Scientist: The target is the Group-Specific protein from Bacillus, possibly a single domain of it.

Its sequence is: MNLVGIENLVLPEDAELAKSLRNKKENYIKNQFLLTRIASKKNVEGKTKEFYEACKEYEACGEKAKECDKQLKELIFKKKENDRVQHVVERMREVGIKEDVIQKVLYK

The starting design, a 73-residue minibinder, is: SGKEELLRLALEAVADLGGPRRRRAEREMRRIVEESEGMSDEEVSYRLAAVIMRLAGLRHLRRYTNAVRAASQ

The predicted pose of the binder on its target:
């Protein structure tokens, strides 16, 4: 898994949210592993209803992990777009475009 | 040898997967057994189950755990 700090991949204002989403995603995946252990044990014991209940919980955790991952990707994309815009702004300033004009062009 | 029997049951449980997913599942499950020194048979069985559920799903997990139950009786 990635050891790079997630906070470096998102905007500073999104850093705490990104860490929370990563931690939630990781916890859902850990719960999925525990749920397969539970499901396996229950089916070996002949407890078929409890087996299916654990499998349903496994699937619910998987969907929640996917949602966390989707939100993380949106934050990472947001940073990439922001960095691209800032690069354009820096080039405008280098050629002498005034700040008020820059704002009007970027945020019509 | 108990771990090898669990592997055999796990490989049989996923035998009907499409080629790429079957090969990935087989590779991961063989690695679990190859790296199983110090693990109990029960722990190996749960790790195999996790691969089966992740790569194959509920039906294949049930097939595997049914086979494990039958083998323990």
């Amino acid at each position: 898994m990635n050891l790079v700090g997630i906070e470096n991949l998102v905007l500073p204002e999104d850093a705490e949210l990104a860490k929370s989403l990563r931690n939630k995603k990781e916890n859902y995946i850990k719960n999925q592993f525990l749920l397969t252990r539970i499901a396996s044990k229950k089916n070996v014991e002949g407890k078929t209803k409890e087996f299916y209940e654990a499998c349903k919980e496994y699937e619910a955790c998987g969907e929640k992990a996917k949602e966390c991952d989707k939100q993380l990707k949106e934050l990472i994309f947001k940073k990439k777009e922001n960095d691209r815009v800032q690069h354009v702004v820096e080039r405008m300033r280098e050629v002498g475009i005034k700040e008020d004009v820059i704002q009007k062009v970027l945020y019509k | 040898s108990g771990k090898e029997e669990l592997l055999r049951l796990a490989l049989e449980a996923v035998a009907d997967l499409g080629g790429p997913r079957r090969r990935r599942a087989e590779r991961e499950m063989r690695r679990i057994v190859e790296e199983s020194e110090g693990m109990s048979d029960e722990e190996v069985s749960y790790r195999l189950a996790a691969v089966i559920m992740r790569l194959a799903g509920l039906r294949h997990l049930r097939r595997y755990t049914n086979a494990v139950r039958a083998a323990s009786q």

How does it sit on the target?

Colleague: Its third and fourth helices lie against a helical surface. From helix 3, binder E43 and Y46 meet target R37, R47 and A50 rest on target F33, and M53 lies against target C55 and Y58. From helix 4, binder L58, L61 and R62 cover the area around target F51 and Y52, while R62, T65, N66 and R69 hydrogen-bond to target N43. All structures and outcomes here are computed rather than measured, with each effect drawn from comparing predicted interfaces.

Scientist: Call the best design so far the incumbent. What happens with the binder replacements A49I and R62E?

Colleague: A49 only grazes target S40, while R62 lies against target F51 and Y52 and hydrogen-bonds to N43 and Y52. The pair is expected to hurt badly. No reliable binding arrangement emerges. Glutamate may suit that aromatic surface poorly, but this variant cannot separate the replacements.

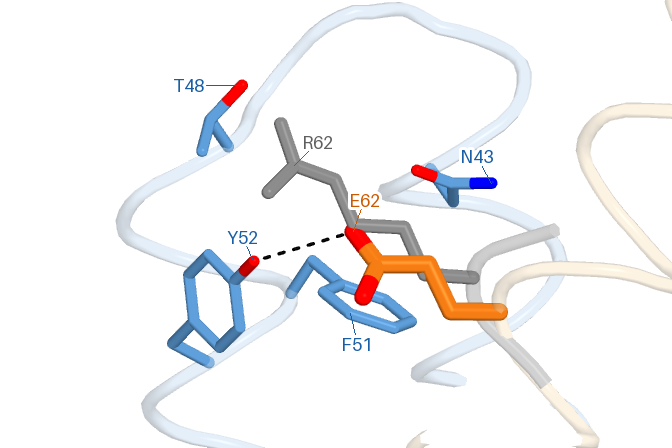
Binder R62E beside target N43, F51 and Y52, with the old side chain gray, the new one orange and target residues blue. Each close-up shows one of several predicted models, with close polar atoms joined by dashes; the text goes by what most predictions agree on, which may be fewer bonds.

Scientist: How about R59E with R69K, both in helix 4?

Colleague: R59 has no lasting contact, and R69 touches target V44 and bonds to the backbone of N43. This variant is expected to help, and becomes the incumbent. Binder E59 hydrogen-bonds to target Y52, and K69 both touches target V44 and bonds to its backbone. Binder L61 also reaches target T36, and R62 gains a hydrogen bond to target N43. The helix may be better seated, through either replacement or both.

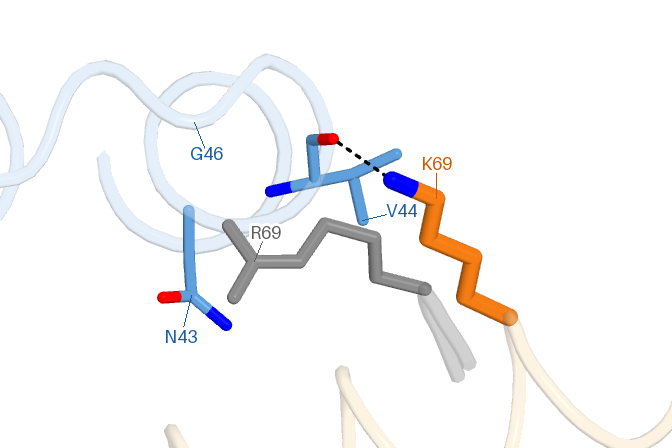
Binder R69K with target N43, V44 and G46.

Scientist: And R62E alone, on that new incumbent?

Colleague: Here R62 bonds to target N43 and Y52 and leans on N43 and F51. The replacement is expected to hurt severely, leaving no dependable placement. I infer that a shorter, negatively charged side chain is a poor cover for this partly nonpolar patch.

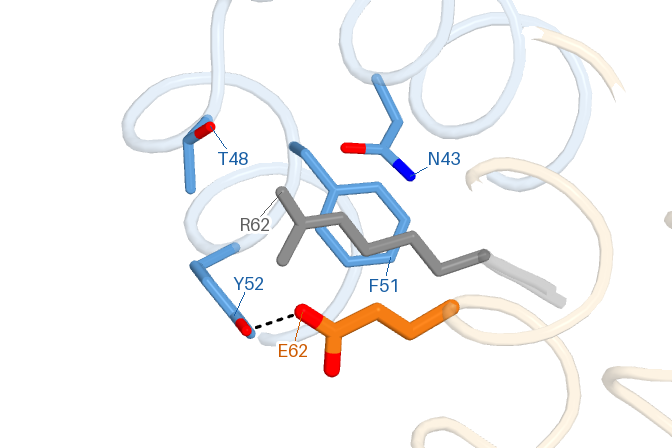
Binder R62E among target N43, T48, F51 and Y52.

Scientist: What do L61M and K69R do?

Colleague: L61, in helix 4, fits against target T36 and F51, and K69 holds target V44. Together the replacements are expected to hurt greatly, and the binder's position becomes uncertain. Since the starting design docks with arginine at 69, suspicion falls on methionine, which is longer and more flexible than leucine.

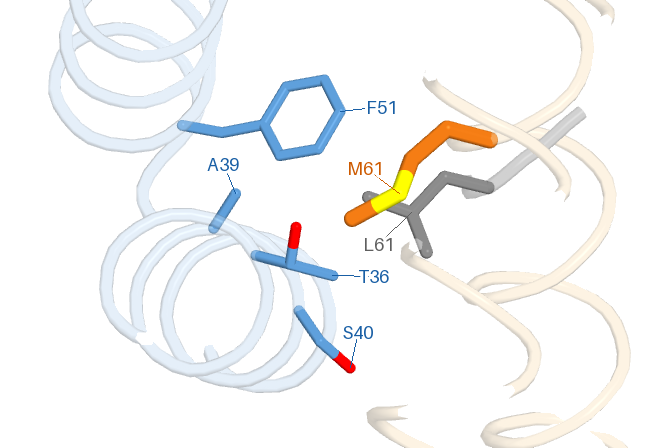
Binder L61M near target T36, A39, S40 and F51.

Scientist: What about L58P?

Colleague: L58, early in helix 4, contacts target F51, Y52 and C55. Proline is expected to help, so it joins the incumbent. It keeps target F51 and C55 but leaves Y52, and the salt bridge from binder E43 to target R37 disappears. Those contacts don't explain the gain. Proline often suits the start of a helix, so it may steady the backbone.

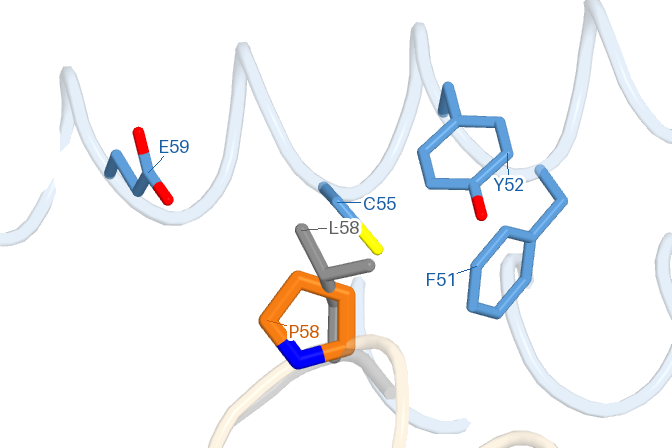
Binder L58P with the target's F51, Y52, C55 and E59.

Scientist: Suppose P58E is combined with R62S.

Colleague: P58 sits on target F51 and C55, and R62 spans target N43, F51 and Y52. That is expected to hurt heavily, with no trustworthy complex predicted. Both replacements plausibly take nonpolar cover away from target F51, though their shares are unknown.

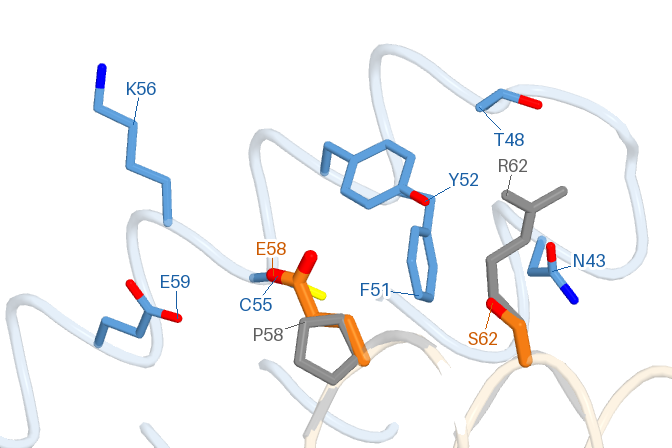
Binder R62S and P58E, overlaid on the earlier design's pose, near target N43, F51, Y52 and C55.

Scientist: And M53K with R62V?

Colleague: M53 reaches from helix 3 to target T36, C55 and Y58, while R62 bonds to target N43 and Y52 and touches F51. The variant is expected to hurt a great deal, and cannot be placed reliably. Lysine would bring charge to a nonpolar patch, and valine is short and a poor helix former. Either could be responsible.

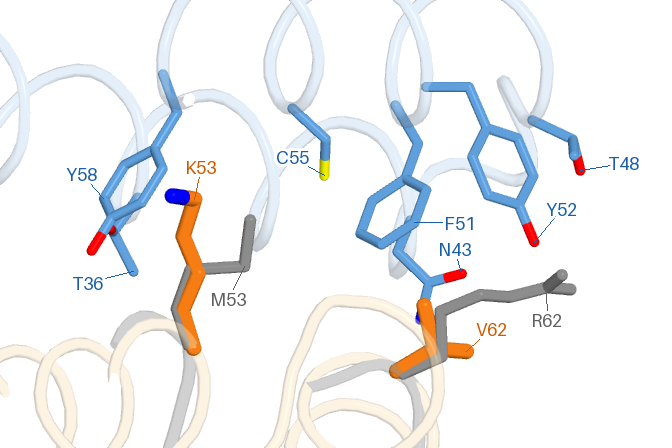
Binder M53K and R62V, superimposed on the earlier design's pose, with target N43, F51, C55 and Y58.

Scientist: How do E59D and T65D fare?

Colleague: In helix 4, binder E59 bonds to target Y52, and T65 touches target S40 and bonds to N43. These are expected to hurt, so the incumbent stays. Binder D59 hardly reaches target Y52, D65 bonds to target S40 instead of N43, and L61 loses target T36. The aspartates may shift the helix from its better seating.

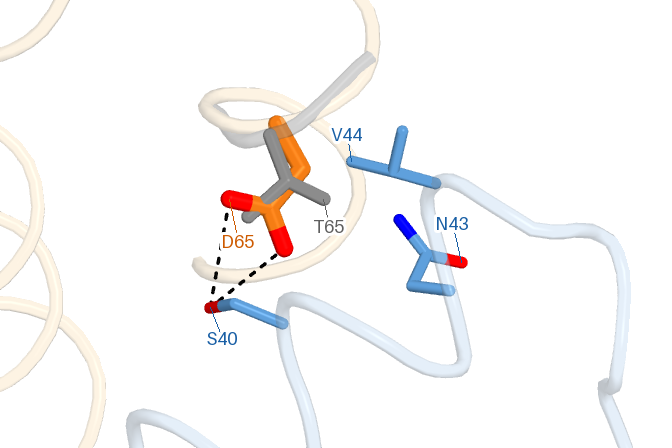
Binder T65D beside target S40, N43 and V44.

Scientist: What of R54W with L61R?

Colleague: R54, in helix 3, just brushes target Y58, whereas L61 nestles against target T36 and F51. This pairing is expected to hurt sharply. With no credible docking to inspect, I can only suggest that arginine is too long and polar for leucine's place. The bulky tryptophan may contribute too.

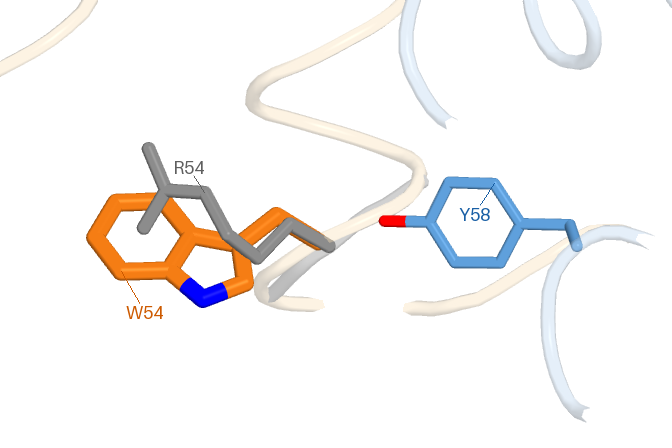
Binder R54W, laid onto the earlier design's pose, next to target Y58.

Scientist: Then L61F and S72L?

Colleague: L61 has its contacts with target T36 and F51, and S72, at the end of helix 4, has no persistent partner. The variant is expected to hurt substantially. Yet binder F61 adds target A39 and S40, E43 regains target R37, and R62 bonds to target T48, while L72 stays out of contact. The contacts don't explain the loss, although the larger ring might crowd the site.

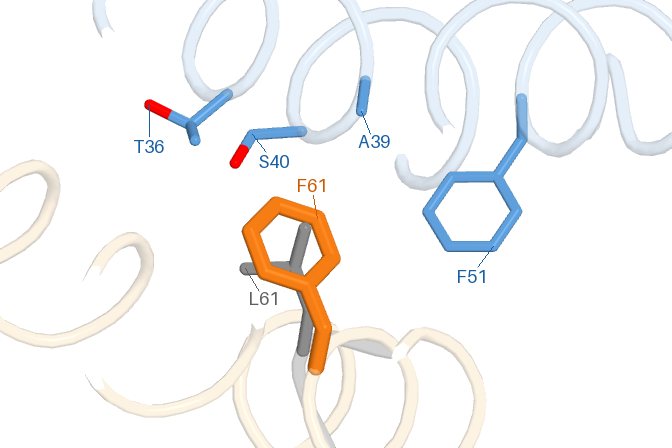
Binder L61F among target T36, A39, S40 and F51.

Scientist: What if L61F comes with R62V?

Colleague: Both old residues touch target F51, with L61 also on target T36 and R62 bonded to target N43 and Y52. Replacing them is expected to hurt badly, and no convincing complex forms. A larger side chain beside a shortened one may spoil the fit around target F51.

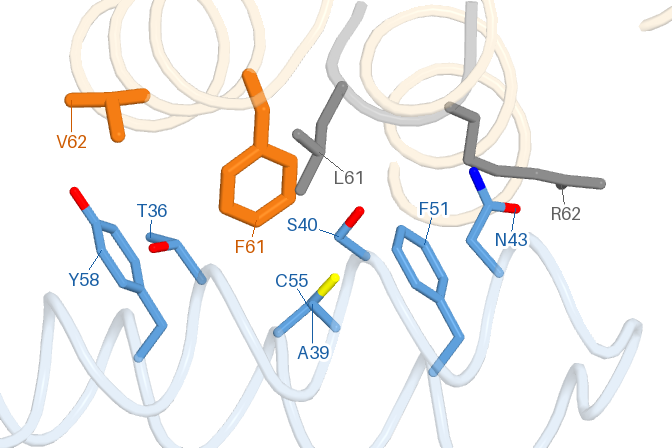
Binder L61F and R62V with target T36, S40, N43 and F51.

Scientist: In helix 3, what about A50T and M53W?

Colleague: A50 lies on target F33, and M53 on target T36, C55 and Y58. These are expected to hurt severely, leaving the binding arrangement unresolved. Both add bulk, which could hold helix 3 away from the target, but neither is isolated.

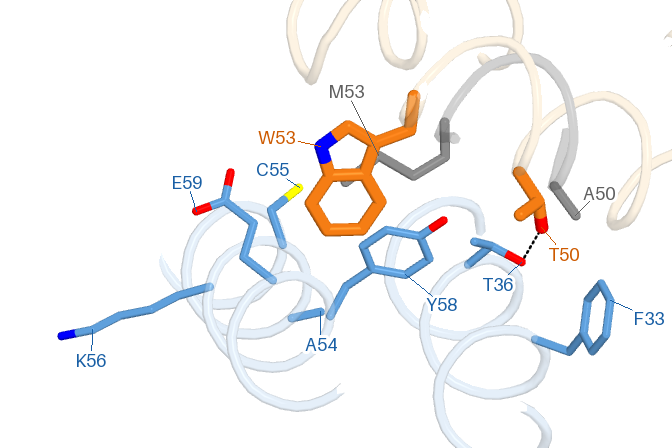
Binder M53W and A50T near target F33, T36, C55 and Y58.

Scientist: How does L61F do alongside T65L?

Colleague: L61 meets target T36 and F51, and T65 rests on target S40 while bonding to N43. The combination is expected to hurt greatly. Binder F61 spreads onto target A39 and C55, and L65 touches target S40 and N43 without the hydrogen bond. Binder M53, P58 and R62 pick up target E59, Y52 and T48, respectively, but A50 leaves target F33 and K69 loses its bond to target V44. That suggests the added bulk shifts the binder unfavorably.

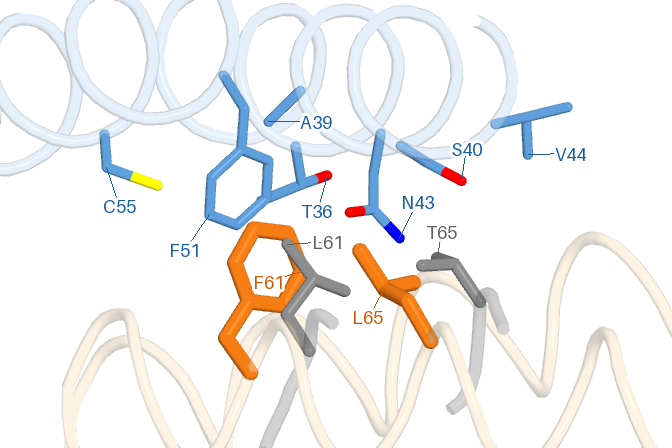
Binder L61F and T65L with target T36, A39, S40, N43 and F51.

Scientist: And M53I together with L61F?

Colleague: M53 covers target C55 and Y58, L61 covers target F51, and both touch target T36. This is expected to hurt heavily, with no reliable placement. Although both positions stay hydrophobic, the new shapes presumably fit less well.

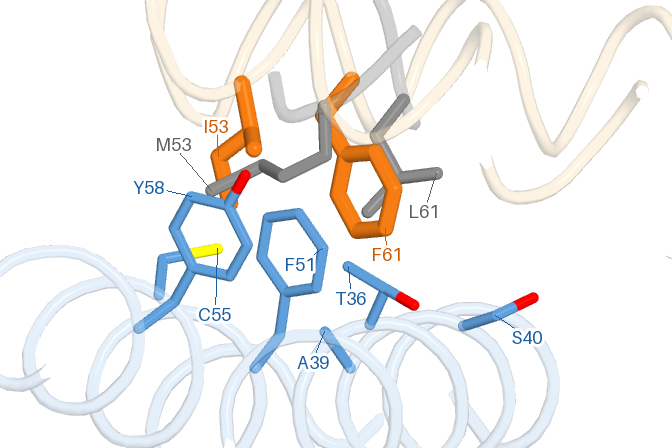
Binder L61F and M53I beside target T36, F51, C55 and Y58.

Scientist: What does A50S do alone?

Colleague: A50 sits against target F33. Serine is expected to make little difference, and the incumbent keeps alanine. S50 touches the same ring, probably because it is nearly as small.

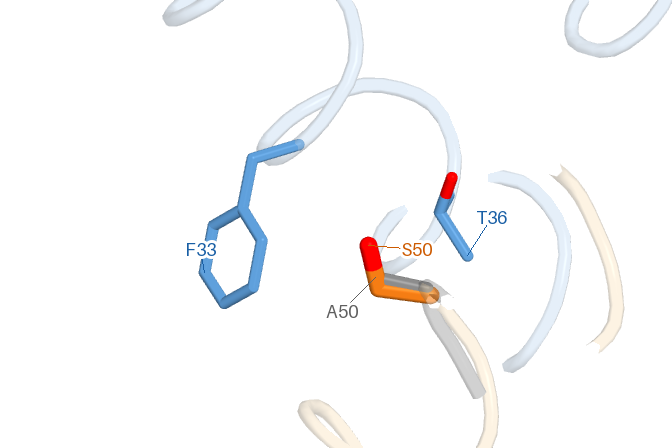
Binder A50S with target F33 and T36.

Scientist: What about Y46D and R62M?

Colleague: Y46, in helix 3, leans on target R37, and R62 bonds to target N43 and Y52 while touching F51. This pair is expected to help, and both enter the incumbent. Binder D46 stays against target R37 and forms a salt bridge with it, while M62 lies across target N43, F51 and Y52. Arginine's hydrogen bonds thus seem dispensable here, and its long nonpolar stem may be what matters. The gain could come from either replacement.

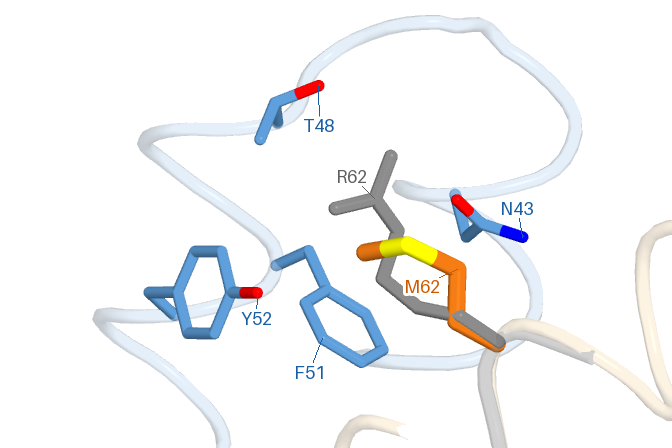
Binder R62M among target N43, T48, F51 and Y52.

Scientist: On that background, how do E59D and L61F fare?

Colleague: Binder E59 now only skims target Y52, and L61 still meets target T36 and F51. The variant is expected to hurt a great deal. Binder D59 bonds to target Y52 and F61 adds target A39 and S40, so contacts don't account for it. Crowding by phenylalanine would fit its other variants, though it never appears alone.

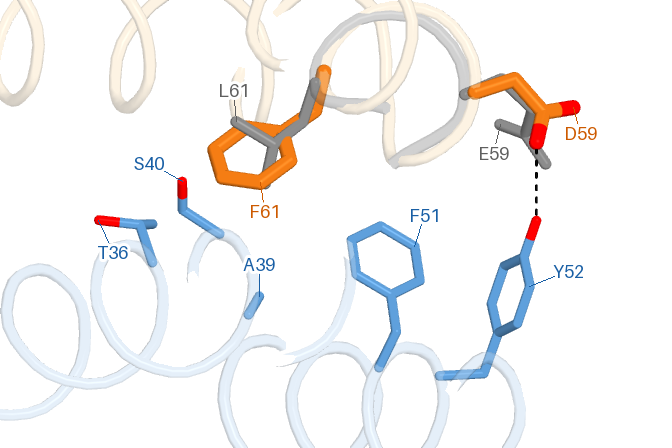
Binder L61F and E59D near target T36, A39, S40, F51 and Y52.

Scientist: And M53Q with L61K?

Colleague: M53 rests on target C55 and Y58, and L61 on target T36 and F51. These replacements are expected to hurt severely, and the binder finds no dependable position. Burying an amide and a charge in place of hydrophobic side chains is probably costly.

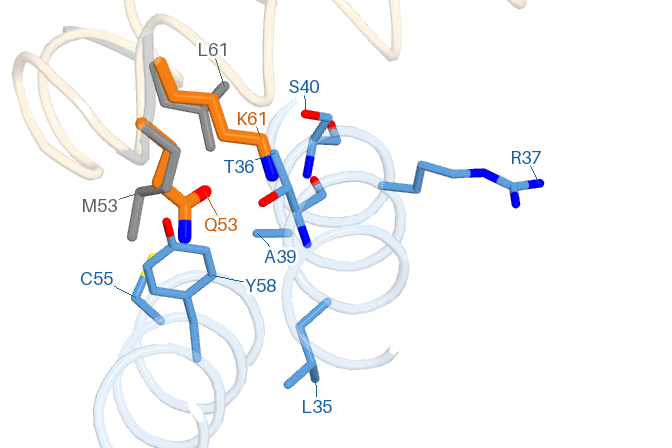
Binder M53Q and L61K, overlaid on the earlier design's pose, with target T36, S40, C55 and Y58.

Scientist: Which design is best overall?

Colleague: The incumbent carrying Y46D, L58P, R59E, R62M and R69K. It is predicted to be far better than the start, with a confidently modelled interface.

Its sequence is: SGKEELLRLALEAVADLGGPRRRRAEREMRRIVEESEGMSDEEVSDRLAAVIMRLAGPEHLMRYTNAVKAASQ

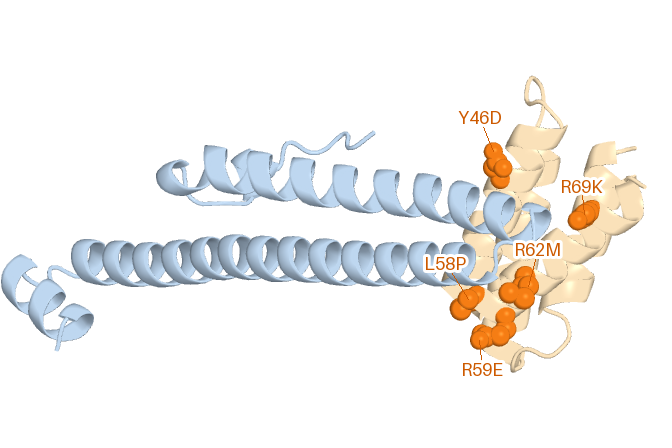
The whole final complex, with the target pale blue, the binder pale orange and side chains that differ from the start as orange spheres.

Scientist: So what does this target want from a binder?

Colleague: The predictions favor a closely fitted nonpolar center: binder M53 on target C55 and Y58, P58 on target F51 and C55, L61 on target T36 and F51, and a long side chain at 62, methionine or arginine, across target N43, F51 and Y52. Binder position 50 suits something small, alanine or serine, against target F33. Around that center they favor polar partners, with binder D46 pairing with target R37, T65 and N66 bonding to target N43, and K69 reaching the backbone of target V44.

They disfavor glutamate at binder position 62 most clearly. The other warnings come from paired replacements, so they are less certain: avoid short side chains at 62, charge or altered shape at 53 and 61, glutamate at 58, and aspartate or leucine at 65. Variants with phenylalanine at 61 can touch more of the target and still fare far worse, so the predictions appear to favor fit over added contact.